Engineer: The target is a PIN domain-containing protein from Asticcacaulis, possibly a single domain of it: MTAVLDSSAVLALLWREKGCDIVETYLRDAMISTINLAEVYTKCTERSVDPGVVASVLAKQSVTIVDFSAPQALLAGKLRQQTKALGLSLGDRACLAVAMMERATVVTADKPWANVGLNLKIVVIR

The starting design is a 64-residue minibinder: MALKKKPTYEEMEEFRKAVKEGQDILRKALKALGFSEKDTEEIAEKFKNLALGAILQAWAASLQ

Co-folded model of the target and the binder:
């Protein structure tokens, strides 16, 4: 099963937050968009963590980093109307766009995603 | 510095609880020194961030 992780799921994995064991069950074929990776790196910078540490951990966990494409950008823009009421950020819409185009399961820690009303399998880990 | 093993969720919950308690102690001390509420919270947040960063780096070192 192909999975795409948003930033909250990756942070749960890295810092062993509630639901991290669920994230681990999706790592055999997991990816993260470079948009969401930038959010993870932002948190790491705030916590004085070397970015190379994050890259090393993700590689050891078999998480594939995928570039954010122009077609995905268009879809993320189109998703704003459907997601605005839930307060989903551009980064959140980027993750959803990747999942729609890859026909992947979304793994997230953010409960409002369960109500997004898109034709996707969404796993909320806590 | 390296951890001997990957921390469990439960171990990290205890760590996060200890950090929160440390933040409360630090807030009281900073207020007693005359720091503003804003500066107190900024310092307490930096304390938490450094503690959490150190744990991730120690775990990552164990993956070598």
């Amino acid at each position: 099963m192909t999975a795409v992780l948003d930033s909250s799921a990756v942070l749960a994995l890295l810092w062993r937050e509630k639901g991290c064991d669920i994230v681990e069950t999706y790592l055999r074929d997991a990816m993260i968009s470079t948009i969401n990776l930038a959010e993870v790196y932002t948190k790491c910078t705030e916590r004085s963590v070397d970015p190379g540490v994050v890259a090393s951990v993700l590689a050891k966990q078999s998480v594939t980093i995928v570039d954010f494409s122009a077609p995905q950008a268009l879809l993320a823009g189109k998703l704003r109307q459907q997601t605005k009421a839930l307060g989903l950020s551009l980064g959140d819409r980027a993750c959803l766009a990747v999942a729609m185009m890859e026909r992947a399961t979304v793994v997230t820690a953010d409960k409002p995603w369960a109500n997004v009303g898109l034709n996707l399998k969404i796993v909320v880990i806590r | 510095m390296a951890l001997k093993k990957k921390p469990t969720y439960e171990e990290m919950e205890e760590f996060r609880k200890a950090v929160k308690e440390g933040q409360d102690i630090l807030r009281k001390a900073l207020k007693a020194l005359g720091f503003s509420e804003k500066d107190t919270e900024e310092i307490a947040e930096k304390f938490k961030n450094l503690a959490l960063g150190a744990i991730l780096q120690a775990w990552a070192a164990s993956l070598q």

How does it sit on the target?

Analyst: The structures and outcomes here all come from a computational model, so they are plausible but unmeasured. The binder's opening loop and first helix meet a target loop. Binder K6, P7 and M12 lie against target R16, K6 forms a salt bridge with target E24, and Y9 rests on target E17 and K18. The binder's own R16 hydrogen-bonds to the target's backbone.

On the second helix, binder N49 meets target E46 and R47, while L52, L56, W59 and A60 cover a largely hydrophobic surface including target L14, W15, V49, V53 and V57. Binder L63, in the tail, reaches target V57 and K60.

Engineer: What happens with G to I at position 53 and L to I at position 56?

Analyst: Both sit in the second helix, where G53 grazes target W15, R47 and V49, and L56 rests against target L14, W15 and V49. The variant is predicted to bind far worse, with no reliable placement on the target. Isoleucine may crowd the space glycine leaves, or its branching may fit poorly at 56. The starting design stays.

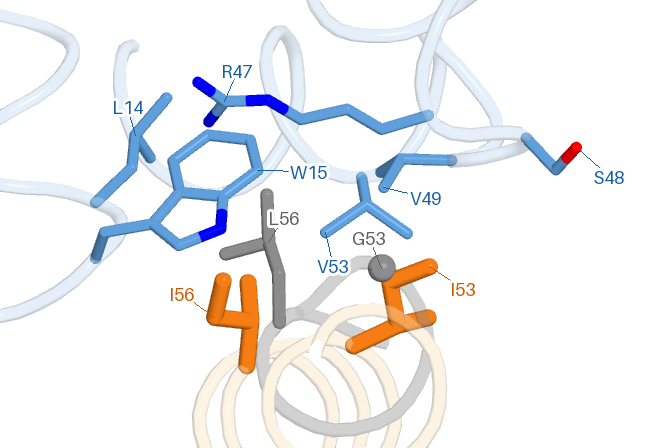
Binder L to I at 56 and G to I at 53, with old side chains gray, new ones orange, and target residues, including L14, W15 and V49, blue. Dashes in these pictures mark polar contacts in a single prediction; the description keeps to bonds found in a majority of the models.

Engineer: And L to Q at position 63?

Analyst: This tail leucine touches target V57 and K60 and makes a backbone hydrogen bond to K60. Predicted binding is about the same, and the mutation is not kept. Glutamine retains the bond but loses the packing, suggesting that leucine's side chain adds little here.

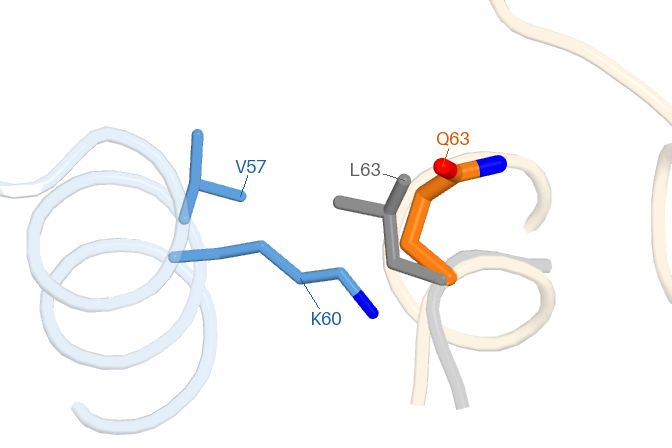
Binder L to Q at 63, beside target V57 and K60.

Engineer: What about P to Q at position 7 with L to Y at position 56?

Analyst: P7, in the opening loop, contacts target R16 and makes a backbone hydrogen bond to it, while L56 covers target L14, W15 and V49. This pair is predicted to bind much worse and is dropped. No dependable bound arrangement emerges. Tyrosine could be too bulky, or losing proline could loosen the loop.

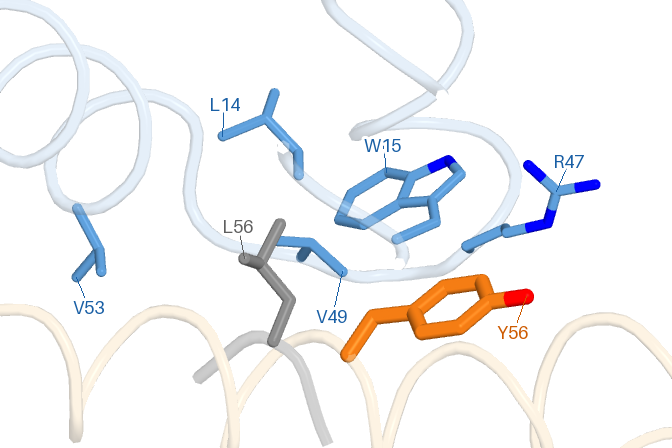
Binder L to Y at 56, near target L14, W15 and V49.

Engineer: How about K to R at position 5 and Q to E at position 57?

Analyst: Loop residue K5 has no lasting target contact. Q57, in the second helix, touches target V49 and hydrogen-bonds to the backbone of target D50. The prediction hardly moves, so neither is kept. R5 remains uninvolved, and E57 keeps the bond without the V49 contact, which may therefore matter little.

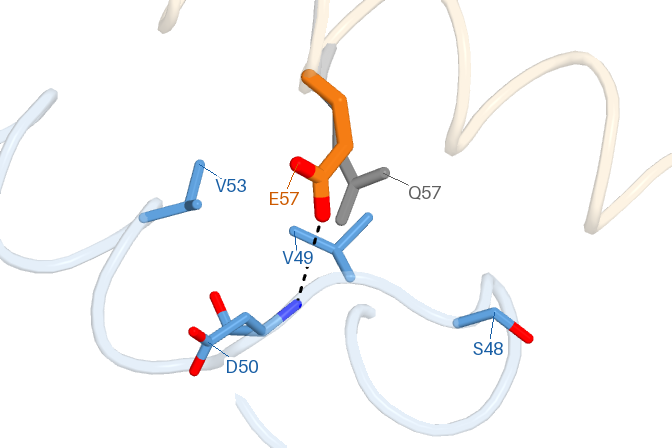
Binder Q to E at 57, with target V49 and D50.

Engineer: What comes of E to K at position 42 with L to F at position 63?

Analyst: E42, in the second helix, makes no consistent contact, and L63 lies on target V57 and K60. This variant is predicted to bind better and becomes the best design so far. K42 also lacks a steady partner, and F63 leans on target K60. An aromatic ring may suit that lysine's carbon chain, or the charge reversal may help indirectly, but the contacts don't settle it.

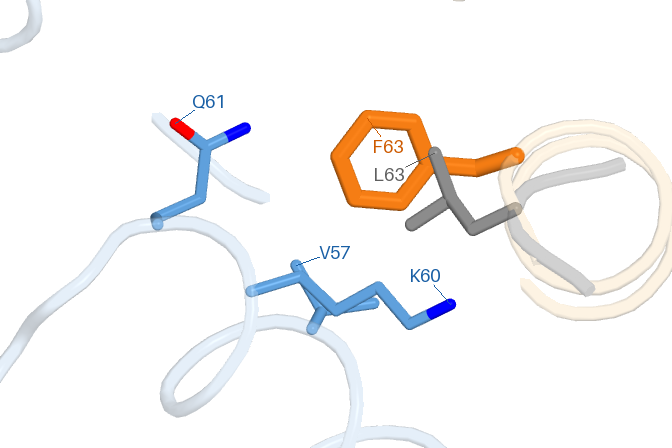
Binder L to F at 63, near target V57, K60 and Q61.

Engineer: From there, what does R to N at position 16 do?

Analyst: This first-helix arginine hydrogen-bonds to the backbone of target W15 and R16. With asparagine, the design is predicted to bind worse, so arginine stays. N16 has no steady contact, and binder M12 loses a contact with target W15. Asparagine is probably too short to reach that backbone.

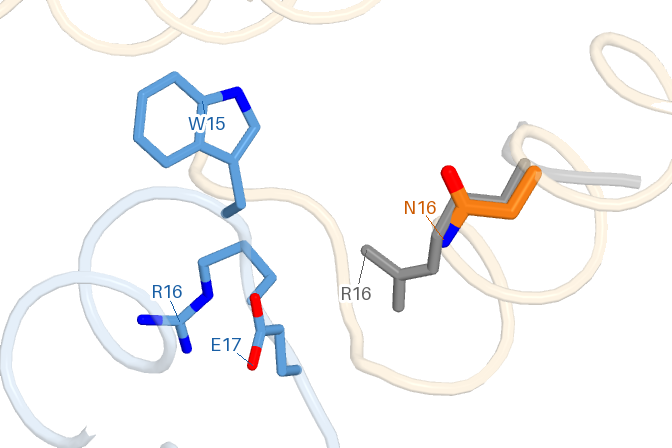
Binder R to N at 16, with target W15, R16 and E17.

Engineer: And P to V at position 7 together with L to Q at position 52?

Analyst: P7 sits against target R16. L52, in the second helix, touches target W15 and R47, with a backbone hydrogen bond to W15. The pair is predicted to bind worse and is set aside. V7 preserves proline's contacts, while Q52 keeps the bond and R47 but stops packing against W15. Elsewhere, binder F63 gains target Q61 and binder W59 loses target V57. Less hydrophobic cover for W15 is a plausible cause, though neither mutation is isolated.

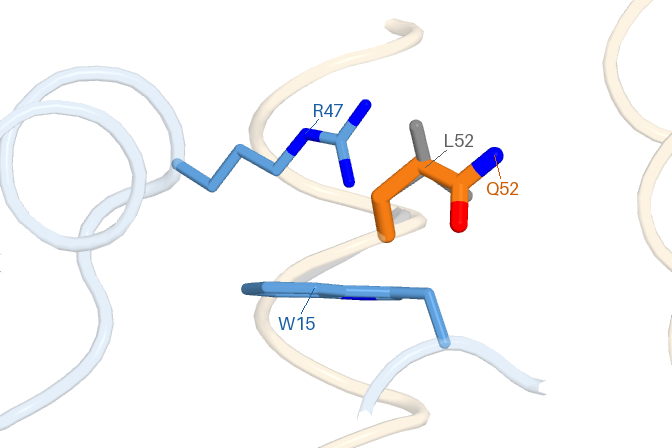
Binder L to Q at 52, beside target W15 and R47.

Engineer: What about K to I at position 6?

Analyst: This loop lysine lies against target R16, despite their like charges, and forms the salt bridge with target E24. The isoleucine variant is predicted to bind worse and is not kept. I6 still touches R16, but the bridge goes, as does the packing of binder P7 against target R16 and binder M12 against target W15. The bridge seems to outweigh the nearby repulsion.

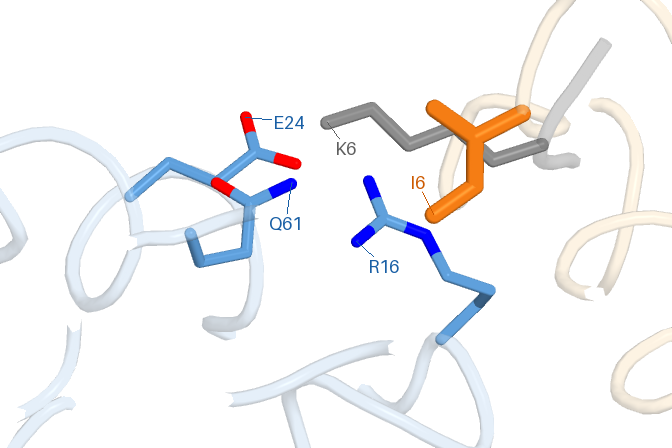
Binder K to I at 6, with target R16 and E24.

Engineer: How do Q to I at position 57 and Q to S at position 64 fare?

Analyst: Q57 now touches target V49 and V53 and bonds to the backbone of target D50, while the terminal Q64 hydrogen-bonds to target S56. The variant is predicted to bind better, and both mutations carry forward. I57 only brushes target S48 and V53, and S64 has no stable contact. However, binder L56 gains target V57, W59 gains target Q61, and F63 gains target S56. The helix and tail may settle more favorably, though neither mutation can take the credit alone.

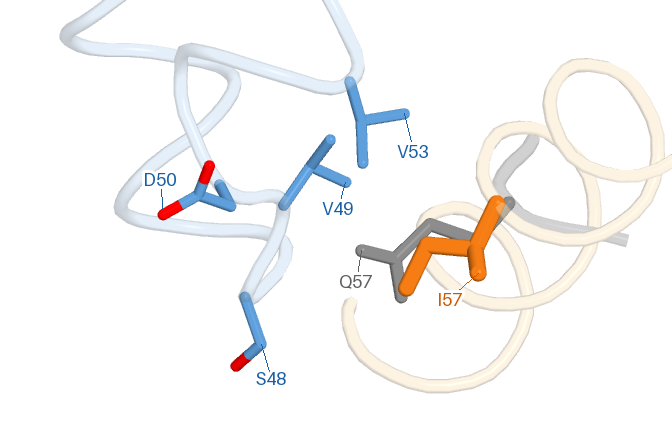
Binder Q to I at 57, near target S48, V49, D50 and V53.

Engineer: What of R to Y at position 16 with F to L at position 63?

Analyst: Binder R16 holds the backbone of target W15 and R16, and F63 covers target S56, V57 and K60. Predicted binding is far worse, so both stay as they were. The model finds no convincing placement. Losing arginine's hydrogen bonds while shrinking the tail side chain may loosen separate parts of the interface at once.

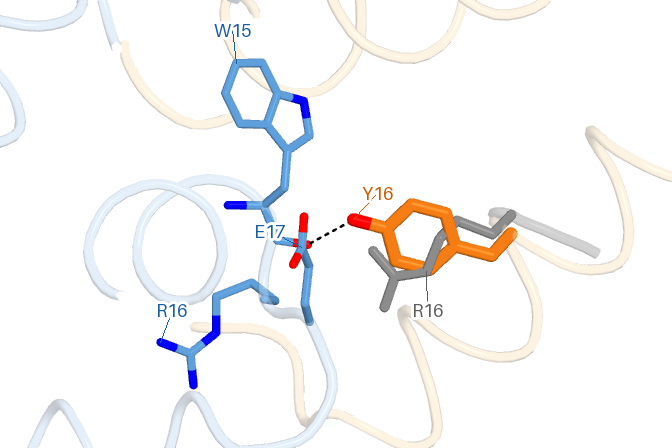
Binder R to Y at 16, beside target W15, R16 and E17.

Engineer: And E to K at position 21?

Analyst: E21, in the first helix, has no persistent target contact. The variant is predicted to bind about equally well and is not adopted. Lysine finds no partner either, which probably explains why the charge matters so little.

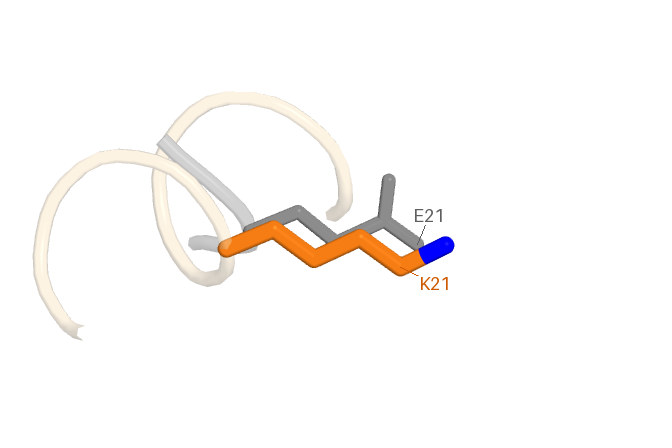
Binder E to K at 21, with no target residue near enough to draw.

Engineer: What does W to F at position 59 do?

Analyst: W59, late in the second helix, contacts target L14, R16, V57 and Q61. With phenylalanine, the design is predicted to bind better, making it the best design so far. F59 keeps only target R16. Binder F63 gains target L13 while leaving S56 and K60, and binder L56 loses target V57. The smaller ring may let the tail settle onto more hydrophobic surface, although the contacts alone don't explain the gain.

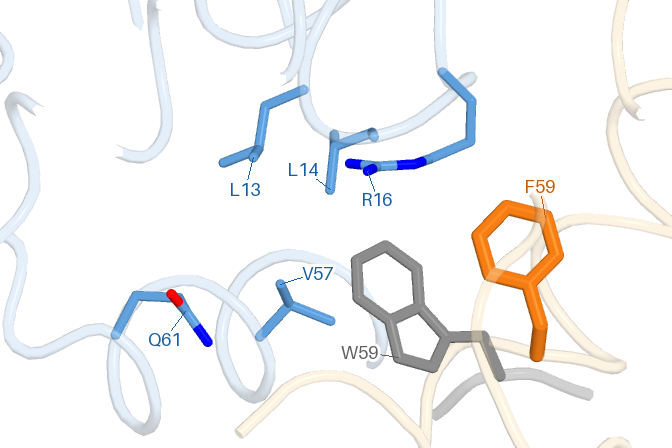
Binder W to F at 59, among target L13, L14, R16 and V57.

Engineer: How about K to H at position 6 and G to Y at position 53?

Analyst: K6 touches target R16 and pairs with target E24, and G53 skims target W15, R47 and V49. This variant is predicted to bind far worse and is discarded. Its position on the target is uncertain. As with isoleucine, bulk at 53 may hold the helix away, but mostly neutral histidine would probably also forfeit the salt bridge.

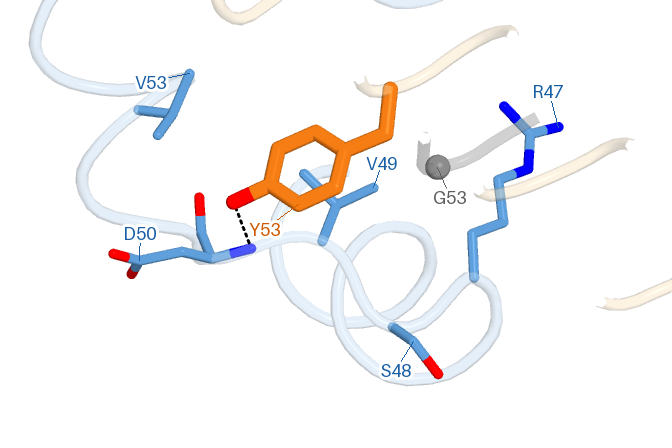
Binder G to Y at 53, near target R47, S48 and V49.

Engineer: And M to Q at position 12?

Analyst: M12, in the first helix, nestles against target W15 and R16. With this single mutation, predicted binding is much worse, so methionine remains. Glutamine touches the same residues, so the contacts don't account for the drop. Possibly its polar amide is shielded from water without finding hydrogen-bond partners, a cost methionine avoids.

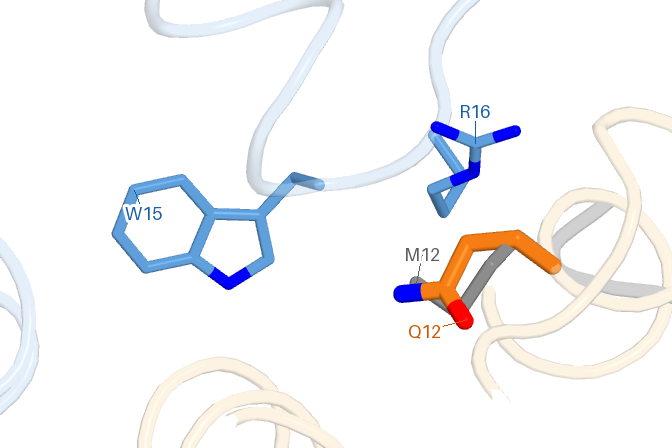
Binder M to Q at 12, beside target W15 and R16.

Engineer: What happens with N to W at position 49 and F to L at position 63?

Analyst: N49, in the second helix, meets target E46 and R47, and F63 now lies on target L13, L14 and V57. The combination is predicted to bind far worse and is not kept. W49 touches target W15 and R47, while L63 sits on target V57, K60 and Q61. Binder L56 gains target V53 and F59 gains target L13 and L14. However, binder M12 and L52 lose their packing against target W15, as does P7 against target R16. The added tryptophan may disrupt the fit around W15, though losing the tail's ring could also contribute.

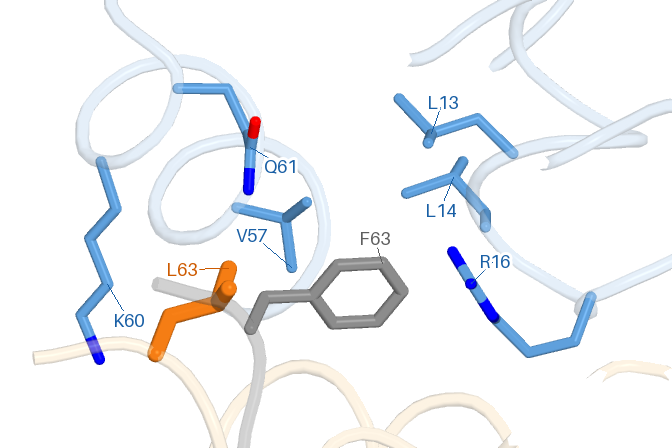
Binder F to L at 63, with target L13, L14, V57 and K60.

Engineer: What about R to M at position 16 with N to E at position 49?

Analyst: Binder R16 bonds to the backbone of target W15 and R16, and N49 rests against target E46 and R47. The variant is predicted to bind much worse and is dropped. M16 makes no steady contact. E49 touches target R47 and forms a salt bridge with it, but sits near the negative E46. That repulsion and the lost backbone bonds probably outweigh the new bridge.

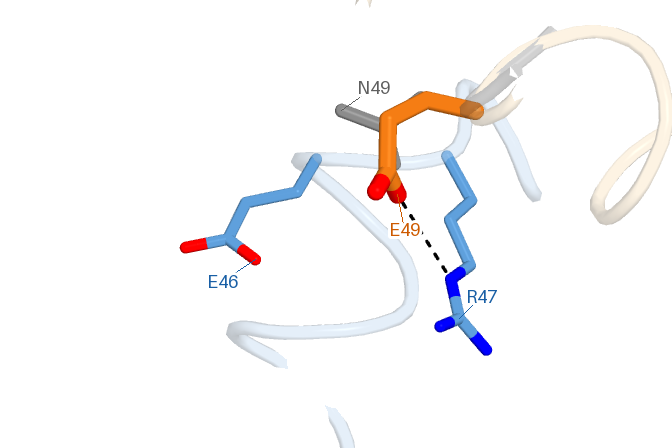
Binder N to E at 49, beside target E46 and R47.

Engineer: And K to Q at position 6?

Analyst: The lysine lies along target R16 and pairs with target E24. Glutamine makes predicted binding worse, so lysine stays. Q6 touches and hydrogen-bonds to target R16, with no charge repulsion, but lacks the salt bridge. As with isoleucine, this points to the value of a positive charge facing E24.

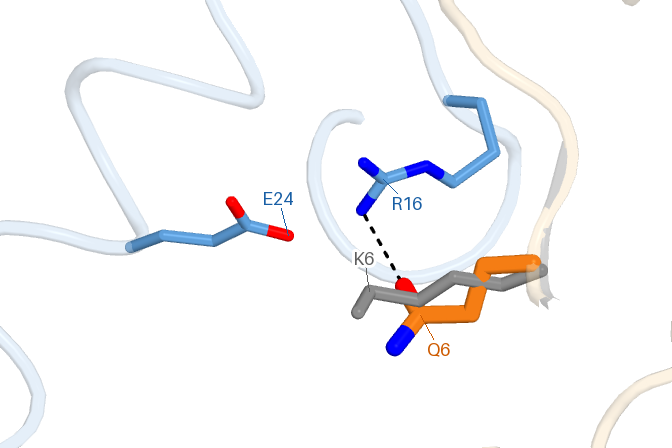
Binder K to Q at 6, with target R16 and E24.

Engineer: Which design comes out best overall?

Analyst: The one carrying E to K at position 42, Q to I at 57, W to F at 59, L to F at 63 and Q to S at 64. It is predicted to bind far better than the start, with a confidently modelled interface: MALKKKPTYEEMEEFRKAVKEGQDILRKALKALGFSEKDTEKIAEKFKNLALGAILIAFAASFS

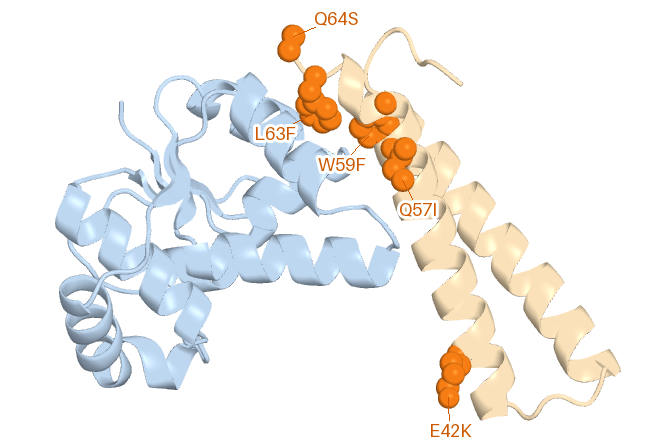
The final complex, with the target pale blue, the binder pale orange and side chains that differ from the start as orange spheres.

Engineer: So what does this target want from a binder?

Analyst: The predictions favor hydrophobic cover around target L14 and W15, flanked by polar anchors. The anchors are binder K6, whose positive charge pairs with target E24, and binder R16, long enough to reach the target's backbone. The cover comes from methionine at 12 and leucines at 52 and 56, though the leucines are changed only alongside other mutations. Binder P7 and Y9 line the target loop, and the small, neutral N49 sits by target E46 and R47. Phenylalanine is favored over tryptophan at 59, with another phenylalanine at 63 against target L13, L14 and V57.

The predictions argue against glutamine at 12 and against giving up either anchor. Less certainly, because the evidence comes from paired mutations, they disfavor replacing glycine at 53 with something bulky, a polar residue at 52, reshaping 56, shrinking 63, and a large or acidic side chain at 49.